The target is a serine aminopeptidase S33 domain-containing protein from Listeriaceae.

Target sequence: MERVTFKNEAGLSLVGHFYAAPSKSIVIMTHGFLSNKSSSGRFDSFALKLQQNGYNVLTYDCGGYGESDDTAIHFDKQVTDLQAAKQFSQSLGMERFAYWGHSLGGRLSLACYQDDIDTMVLTGPVTGAIFYQHVDYFSQEQITQCECNGSMIFYVDDPWRSEIVLDKQMLTDFDTMDQQATLAGVHCPVLIIHGTKGALEQELAQITKQGLNLFPEGSKLIELDGADHGFMEQLDEIETLGLHWLHQQFALQ

Starting nanobody, numbered sequentially along the chain: QVQLVESGGGLVQAGGSLRLSCAASGSIFRRYEIGWYRQAPGKQRDFLAVISNRGSTQYADSVKGRFTISRDNAKNTAYLQMNSLKVEDTAVYYCAAESGLPDGKYYWGQGTQVTVSS

A model of the two together, with the target as the first chain:
Amino acid sequence: MERVTFKNEAGLSLVGHFYAAPSKSIVIMTHGFLSNKSSSGRFDSFALKLQQNGYNVLTYDCGGYGESDDTAIHFDKQVTDLQAAKQFSQSLGMERFAYWGHSLGGRLSLACYQDDIDTMVLTGPVTGAIFYQHVDYFSQEQITQCECNGSMIFYVDDPWRSEIVLDKQMLTDFDTMDQQATLAGVHCPVLIIHGTKGALEQELAQITKQGLNLFPEGSKLIELDGADHGFMEQLDEIETLGLHWLHQQFALQ
Amino acid sequence: QVQLVESGGGLVQAGGSLRLSCAASGSIFRRYEIGWYRQAPGKQRDFLAVISNRGSTQYADSVKGRFTISRDNAKNTAYLQMNSLKVEDTAVYYCAAESGLPDGKYYWGQGTQVTVSS
Repeated sequence: MERVTFKNEAGLSLVGHFYAAPSKSIVIMTHGFLSNKSSSGRFDSFALKLQQNGYNVLTYDCGGYGESDDTAIHFDKQVTDLQAAKQFSQSLGMERFAYWGHSLGGRLSLACYQDDIDTMVLTGPVTGAIFYQHVDYFSQEQITQCECNGSMIFYVDDPWRSEIVLDKQMLTDFDTMDQQATLAGVHCPVLIIHGTKGALEQELAQITKQGLNLFPEGSKLIELDGADHGFMEQLDEIETLGLHWLHQQFALQ
Repeated sequence: QVQLVESGGGLVQAGGSLRLSCAASGSIFRRYEIGWYRQAPGKQRDFLAVISNRGSTQYADSVKGRFTISRDNAKNTAYLQMNSLKVEDTAVYYCAAESGLPDGKYYWGQGTQVTVSS
């Protein structure tokens, strides 16, 4: 594993971990909301396993997350970050691309589809609009700060930063997703893995099921009995399922 | 950074009832989904029940109808009411907090022993 840096469209320095393998095939892993390139250890495990099986892997911090330069986050900025991660992978000599996304990172993967993305593996993805009641997740002080100043501070337990700044737009980005428009643009097979436990994951799974016929032919939904949105008890199973999928849809040459 | 402390465990006869409490500190409690789990010696940890920040509940089939999860956000506490207890319910009971946000991090309590005698 090698620490790398690259610039996004806005000129921000993004930090990633590159897991080199002797192929020209890469899996780019995109973390979720309020997370980082480790994705609570999920991506550390998945990246190593994929590397050991001949896939290059890039994990990275979006702007405003982890070790990357500061910015107030919202969805459209993170779209440009994934685009920059792909361009950086091309500059490393990569010729074949797959996406791996968790939660919001799954939505980013879907939104960033291009004709040279061969497949995606998505865990607990946001695949359609979801409504958050802000008082359930943020203090009244944070909500007021956002209303008055256009952004709020969210405190995180991260080794590289204690704060993530949320743009006001981020609060509405979740409930404005157009599922049909997003999925109609995707033309590669997608593996979707959902858990069955916990209200968030059950809601995300139901949103995916409502739009399942919009996914490209060859796509597959797997529900992991007893898994919640974190999947922390199912990492080995996800690695096995993901590798099997990649061997079928993203075979090494 | 939420800290969780379970209480209310102990010895109870089969057919009896116990109410477990999970007290939270150190973070915004209403943000978390709260779950109850148990682990008997030499066994894997079993999921029992979860309650969302909005109050919706889900139960494992093994305890459905006997156990009831609830929460009181004003007191930063979740509860597990356990009725019709059986000897096989003997275990260490843990509460866990899951952020309900897409970081997937769990915070665990230290556990409380429940022993059901015949």

All structures and binding effects described here, however plausible, are computed predictions and have not been measured.

## Trial 1: Arg54Pro

Arg54, in the binder's CDR2, forms a salt bridge with target Asp136. In simulations of the complex, the Arg54Pro variant binds less favorably than the running best, here the starting design. No reliable pose emerges, and the change is dropped. Proline cannot pair with the carboxylate and restricts the backbone, either of which could explain the loss.

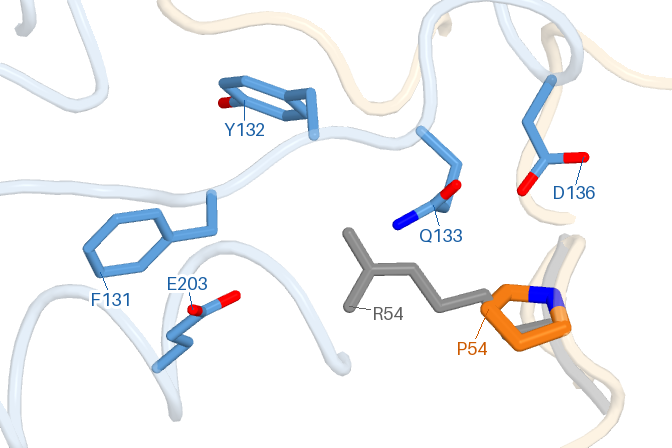
Arg54Pro near target Asp136 and Glu203, with the old side chain in gray, the new one in orange and target residues in blue. These views use one predicted model apiece and draw its polar contacts as dashes; some don't hold up in repeat predictions, and the text doesn't count them.

## Trial 2: Gln58Asp

Gln58, in CDR2, hydrogen-bonds to target Gln202 and the backbone of Thr196 and Gly198, and rests against Lys197. What Gln58Asp produces is weaker predicted binding, so glutamine stays. The variant's placement is uncertain. Aspartate is shorter and lacks the amide's hydrogen-bond donor, so it probably cannot sustain this network, despite the nearby positive charge.

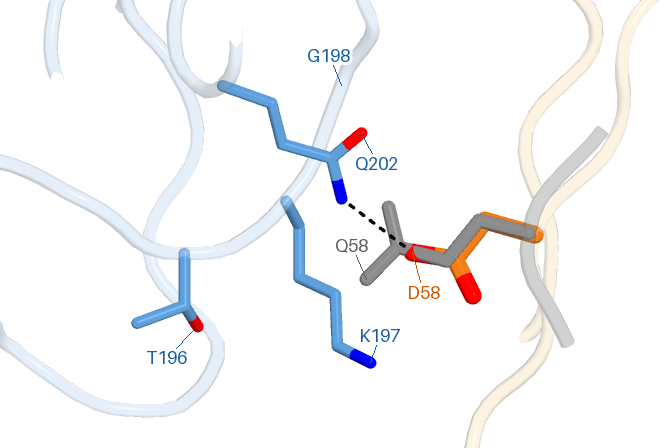
Gln58Asp beside target Thr196, Lys197, Gly198 and Gln202.

## Trial 3: Arg30Gln + Asp103Tyr

Arg30, in CDR1, hydrogen-bonds to the backbone of target Val135 and Phe138, while the backbone of Asp103, in CDR3, hydrogen-bonds to target Arg42. Once both changes are made, the modelled interaction is severely undermined, and neither is kept. The complex has no well-defined arrangement. Glutamine may fall short of arginine's partners, and tyrosine trades a negative charge for bulk near Arg42, but their effects cannot be separated.

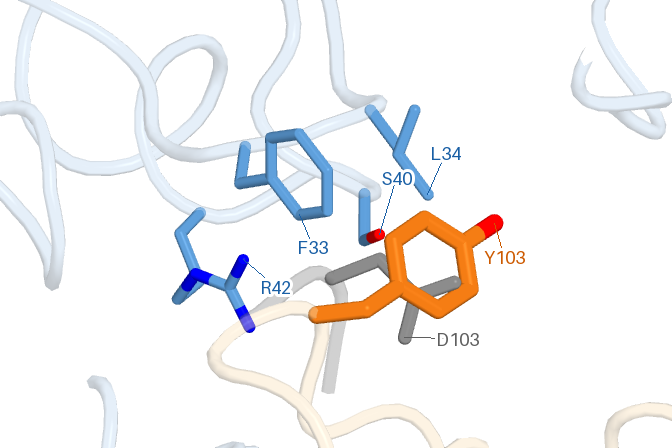
Asp103Tyr with target Phe33, Leu34, Ser40 and Arg42.

## Trial 4: Asp103Tyr + Gly104Tyr

Asp103 has its backbone hydrogen bond to target Arg42, and neighboring Gly104 only grazes Arg42 and Gly230. The predicted verdict on this variant is a roughly equivalent binder, and the running best stands.

Tyr103 lies against target Phe33 and Leu34, and Tyr104 against Ser40, Arg42 and Gly230. However, binder Leu101 loses contact with Phe154, and Pro102 with Phe33, so gains and losses appear to cancel. That Tyr103 can be accommodated casts suspicion on Arg30Gln in trial 3, although Tyr104 may be compensating here.

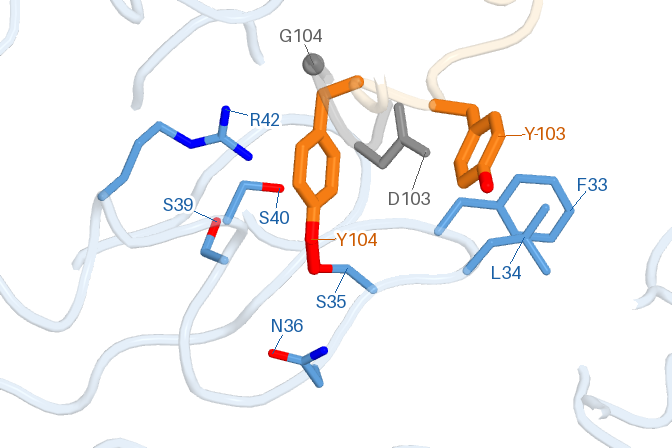
Asp103Tyr + Gly104Tyr with target Phe33, Leu34, Ser40 and Arg42.

## Trial 5: Arg30Ile + Val50His

Arg30 bonds to the backbone of target Val135 and Phe138, and Val50, in CDR2, makes marginal contact with target Gly198. With these changes, predicted binding is greatly worsened, and the pair is discarded. The binder cannot be placed with confidence. Isoleucine's side chain offers no hydrogen bonds, and the larger histidine may crowd the target near Gly198; either could be responsible.

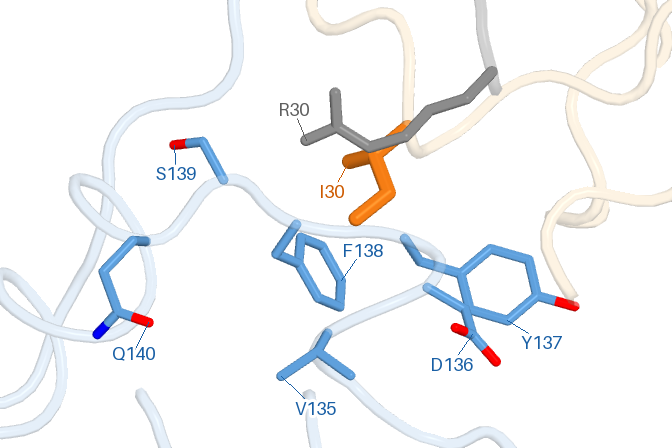
Arg30Ile beside target residues Val135 to Gln140.

## Trial 6: Gln58Leu

Gln58 links the binder to target Thr196, Gly198 and Gln202 by hydrogen bonds and leans on Lys197. In simulations, the Gln58Leu variant binds far less favorably than the running best and is set aside. It yields no trustworthy pose. Leucine could offer nonpolar contact to Lys197 but no side-chain hydrogen bonds. Together with trial 2, this suggests that the site needs both glutamine's reach and its amide.

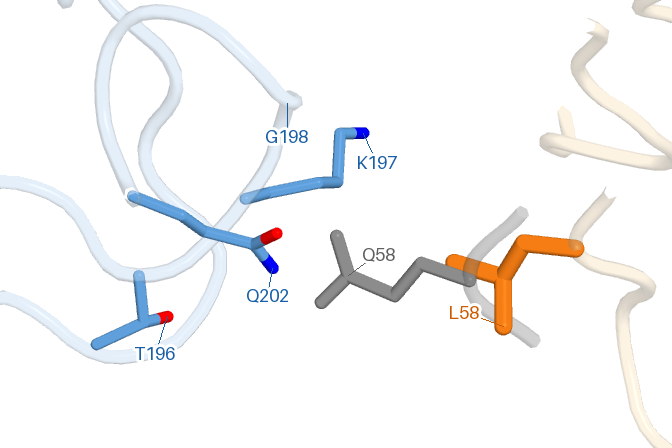
Gln58Leu beside target Thr196, Lys197, Gly198 and Gln202.

## Trial 7: Asn53Tyr + Gly104Arg

Asn53, in CDR2, hydrogen-bonds to target Tyr137, and Gly104 brushes target Arg42 and Gly230. The pair produces much weaker predicted binding and is not carried forward. No dependable binding mode is found. Tyrosine may be too large at position 53, or Arg104 may be repelled by Arg42. Bulk at 104 is a less convincing explanation, since tyrosine fits there in trial 4.

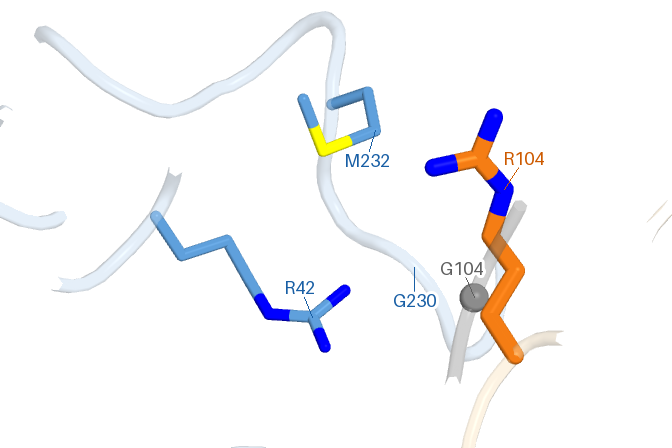
Gly104Arg near target Arg42, Gly230 and Met232.

## Trial 8: Gly100Thr + Tyr106Leu

In CDR3, Gly100 lightly touches target Tyr132, Tyr137 and Leu200, while Tyr106 sits against target Asp228 and hydrogen-bonds to it. Once these changes are made, the modelled interaction is greatly strengthened, and the variant becomes the running best.

Thr100 now packs against Tyr137, whereas Leu106 scarcely reaches Asp228. Binder Glu98 gains contact with Asp228 and hydrogen bonds to the backbone of target His229 and Gly230. Threonine plausibly fills space that glycine leaves empty, and removing the tyrosine ring may let Glu98 settle closer. Neither change is tested alone, so the credit belongs to the pair.

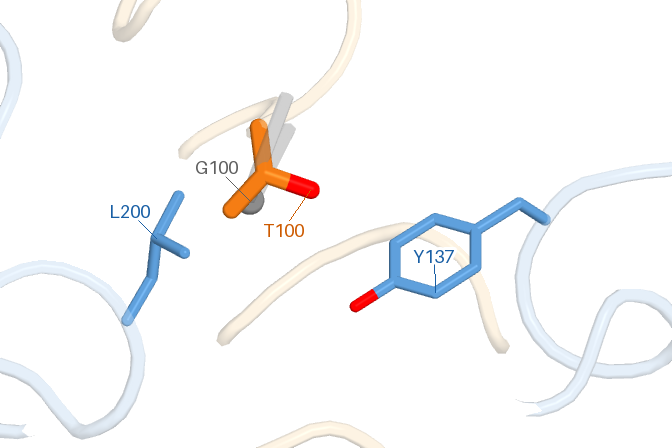
Gly100Thr with target Tyr137 and Leu200.

## Trial 9: Asp103Lys

In the new running best, Asp103 adds a salt bridge to its backbone hydrogen bond with target Arg42, and also hydrogen-bonds to target Ser35. The computed verdict on Asp103Lys is a heavily impaired binder, so aspartate remains. The variant has no credible pose. Lysine would turn attraction to Arg42 into repulsion, which may explain why it fares so much worse than the neutral tyrosine pair of trial 4.

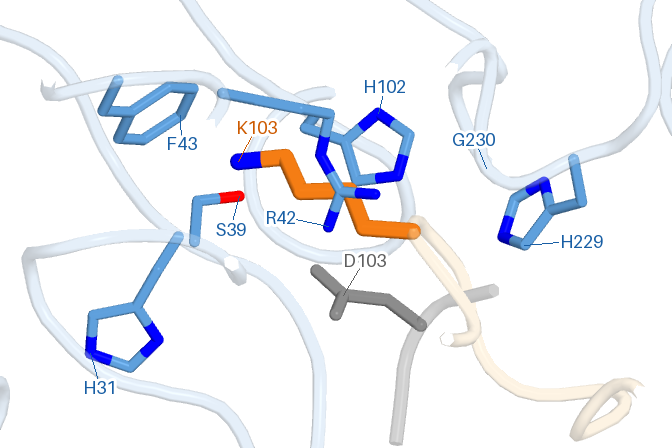
Asp103Lys laid onto the earlier design's pose, near target Ser39, Arg42 and His102.

## Trial 10: Arg30Tyr + Leu101Val

Arg30 now rests against target Asp136, and Leu101, in CDR3, nestles among target Phe33, Tyr137 and Phe154. Predicted binding is sharply worsened with this pair, and both changes are dropped. The docking arrangement is unresolved. The shorter valine may underfill the aromatic cluster, while tyrosine removes a positive charge beside Asp136. The trial does not distinguish these possibilities.

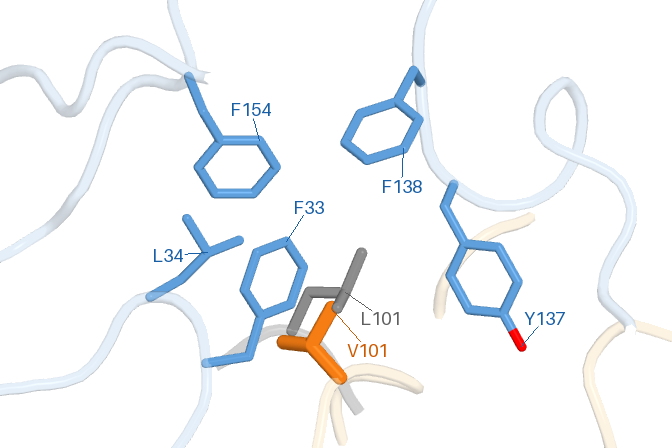
Leu101Val laid onto the earlier design's pose, among target Phe33, Leu34, Tyr137, Phe138 and Phe154.

## Trial 11: Arg30Lys + Ser52Tyr

Arg30 contacts target Asp136, and Ser52, in CDR2, just reaches target Ala199. In simulations, this variant binds far less favorably than the running best, which is retained. No pose is well supported. Lysine preserves the charge, so the cause may be the loss of arginine's broad guanidinium group, crowding by Tyr52, or both.

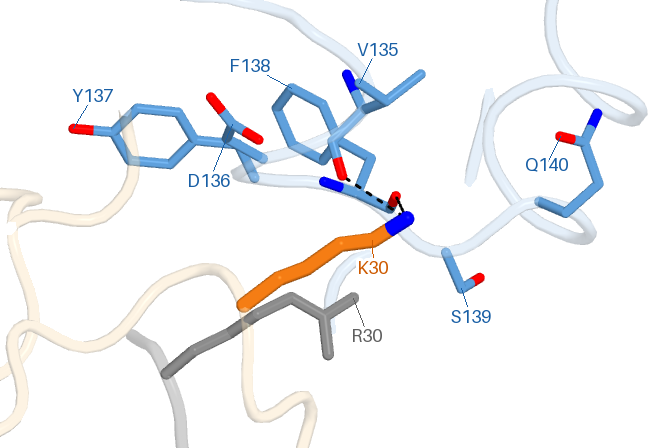
Arg30Lys beside target residues Val135 to Gln140.

## Trial 12: Arg31Glu + Glu98Phe

Arg31, in CDR1, packs against target Tyr137 and Phe154 and hydrogen-bonds to the backbone of Asp136 and Tyr137. Glu98 bonds to the backbone of target His229 and Gly230 while touching the like-charged Asp228. These changes produce much weaker predicted binding and are not kept.

The model gives no clear placement. Glu31 would bring negative charge near Asp136 and cover less aromatic surface. Phe98 would relieve the repulsion with Asp228 but forfeit the carboxylate's hydrogen bonds. Either change could account for the decline.

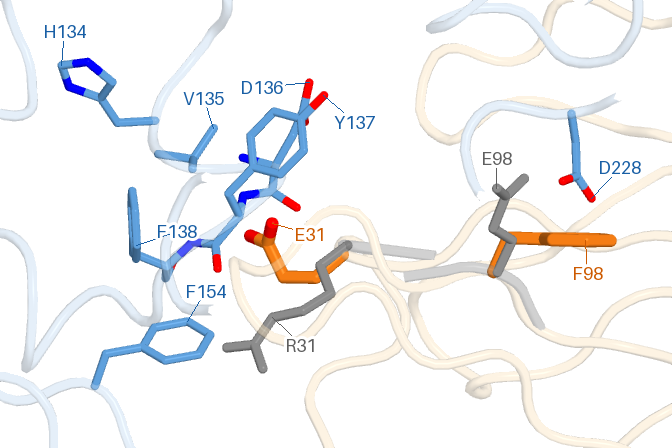
Arg31Glu + Glu98Phe laid onto the earlier design's pose, with target Asp136, Tyr137, Phe154 and Asp228.

## Trial 13: Ser56Lys + Ser99Asp

Ser56, in CDR2, skims target Ala199, and Ser99, in CDR3, has no persistent contact with the target. Once both changes are made, the predicted interaction is strengthened, giving a new running best.

Lys56 hydrogen-bonds to target Gln202, while Asp99 still has no steady partner on the target. Binder Arg31 loses its bond to the Tyr137 backbone. Lysine's longer reach offers the simplest explanation, but an indirect contribution from Asp99 cannot be excluded.

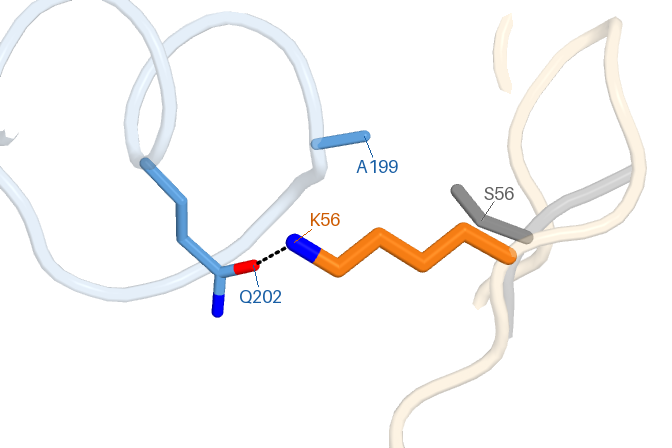
Ser56Lys with target Ala199 and Gln202.

## Trial 14: Pro102Gly

Pro102, in CDR3, lies against target Leu34 in the running best. The computed verdict on Pro102Gly is an improved binder, and the change is kept. Gly102 makes only glancing contact with target Phe33, Ser103 and His229, but binder Lys105 gains a salt bridge with target Asp157. The benefit is probably indirect, with glycine's flexibility letting the loop adjust to a better fit.

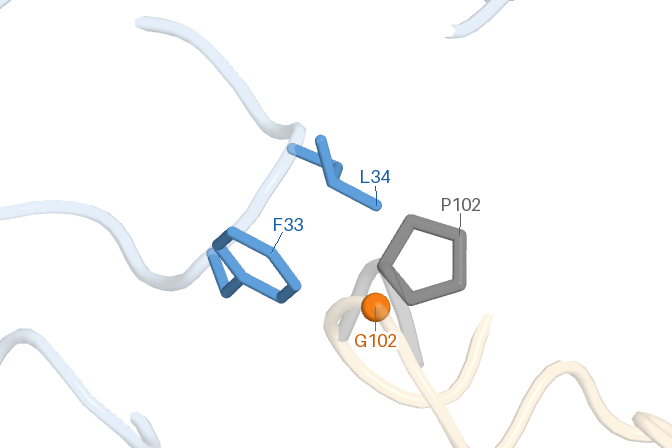
Pro102Gly beside target Phe33 and Leu34.

## The final design

The best design overall carries Ser56Lys + Ser99Asp + Gly100Thr + Pro102Gly + Tyr106Leu. Its interface is modelled with confidence, and it is predicted to bind far better than the starting design.

Final sequence: QVQLVESGGGLVQAGGSLRLSCAASGSIFRRYEIGWYRQAPGKQRDFLAVISNRGKTQYADSVKGRFTISRDNAKNTAYLQMNSLKVEDTAVYYCAAEDTLGDGKLYWGQGTQVTVSS

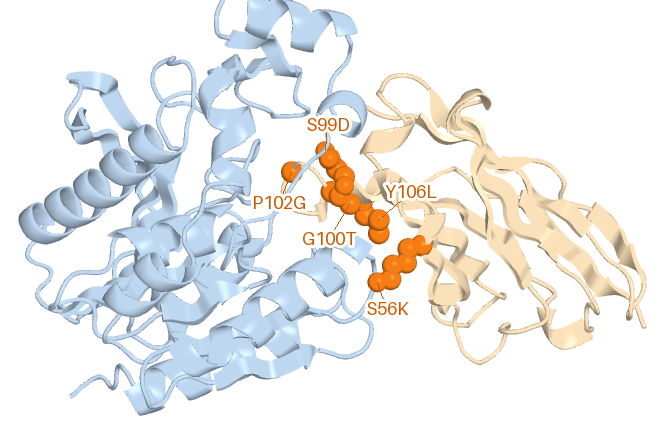
The whole final complex, with the target in pale blue, the binder in pale orange and side chains that differ from the start as orange spheres.

## What the predictions favor

Around target Asp136, the predictions favor long, positive side chains. Binder Arg30 and Arg54 both form salt bridges with it in the final model, and Arg31 covers nearby Tyr137 and Phe154. Every variant replacing one of these arginines fares worse, although only Arg54 is changed alone.

Target residues 196 to 202 suit hydrogen-bonding partners with sufficient reach: binder Gln58 and Lys56, supported by Glu33 on the backbone of Ala199 and Leu200 and by framework Tyr37 on Lys197.

In CDR3, the favored arrangement has hydrophobic Leu101 among target Phe33, Leu34, Tyr137, Phe138 and Phe154, flanked by compact Thr100, now against Leu200, and flexible Gly102. Acidic Asp103 pairs with target Arg42, basic Lys105 with Asp157, and Glu98 bonds to the His229 backbone, with leucine rather than tyrosine at binder position 106.

The clearest things to avoid in the binder are proline at 54, a shorter acidic or nonpolar residue at 58, and a positive charge at 103. Larger rings at 50, 52 and 53 are also suspect, though each is tested only alongside another change.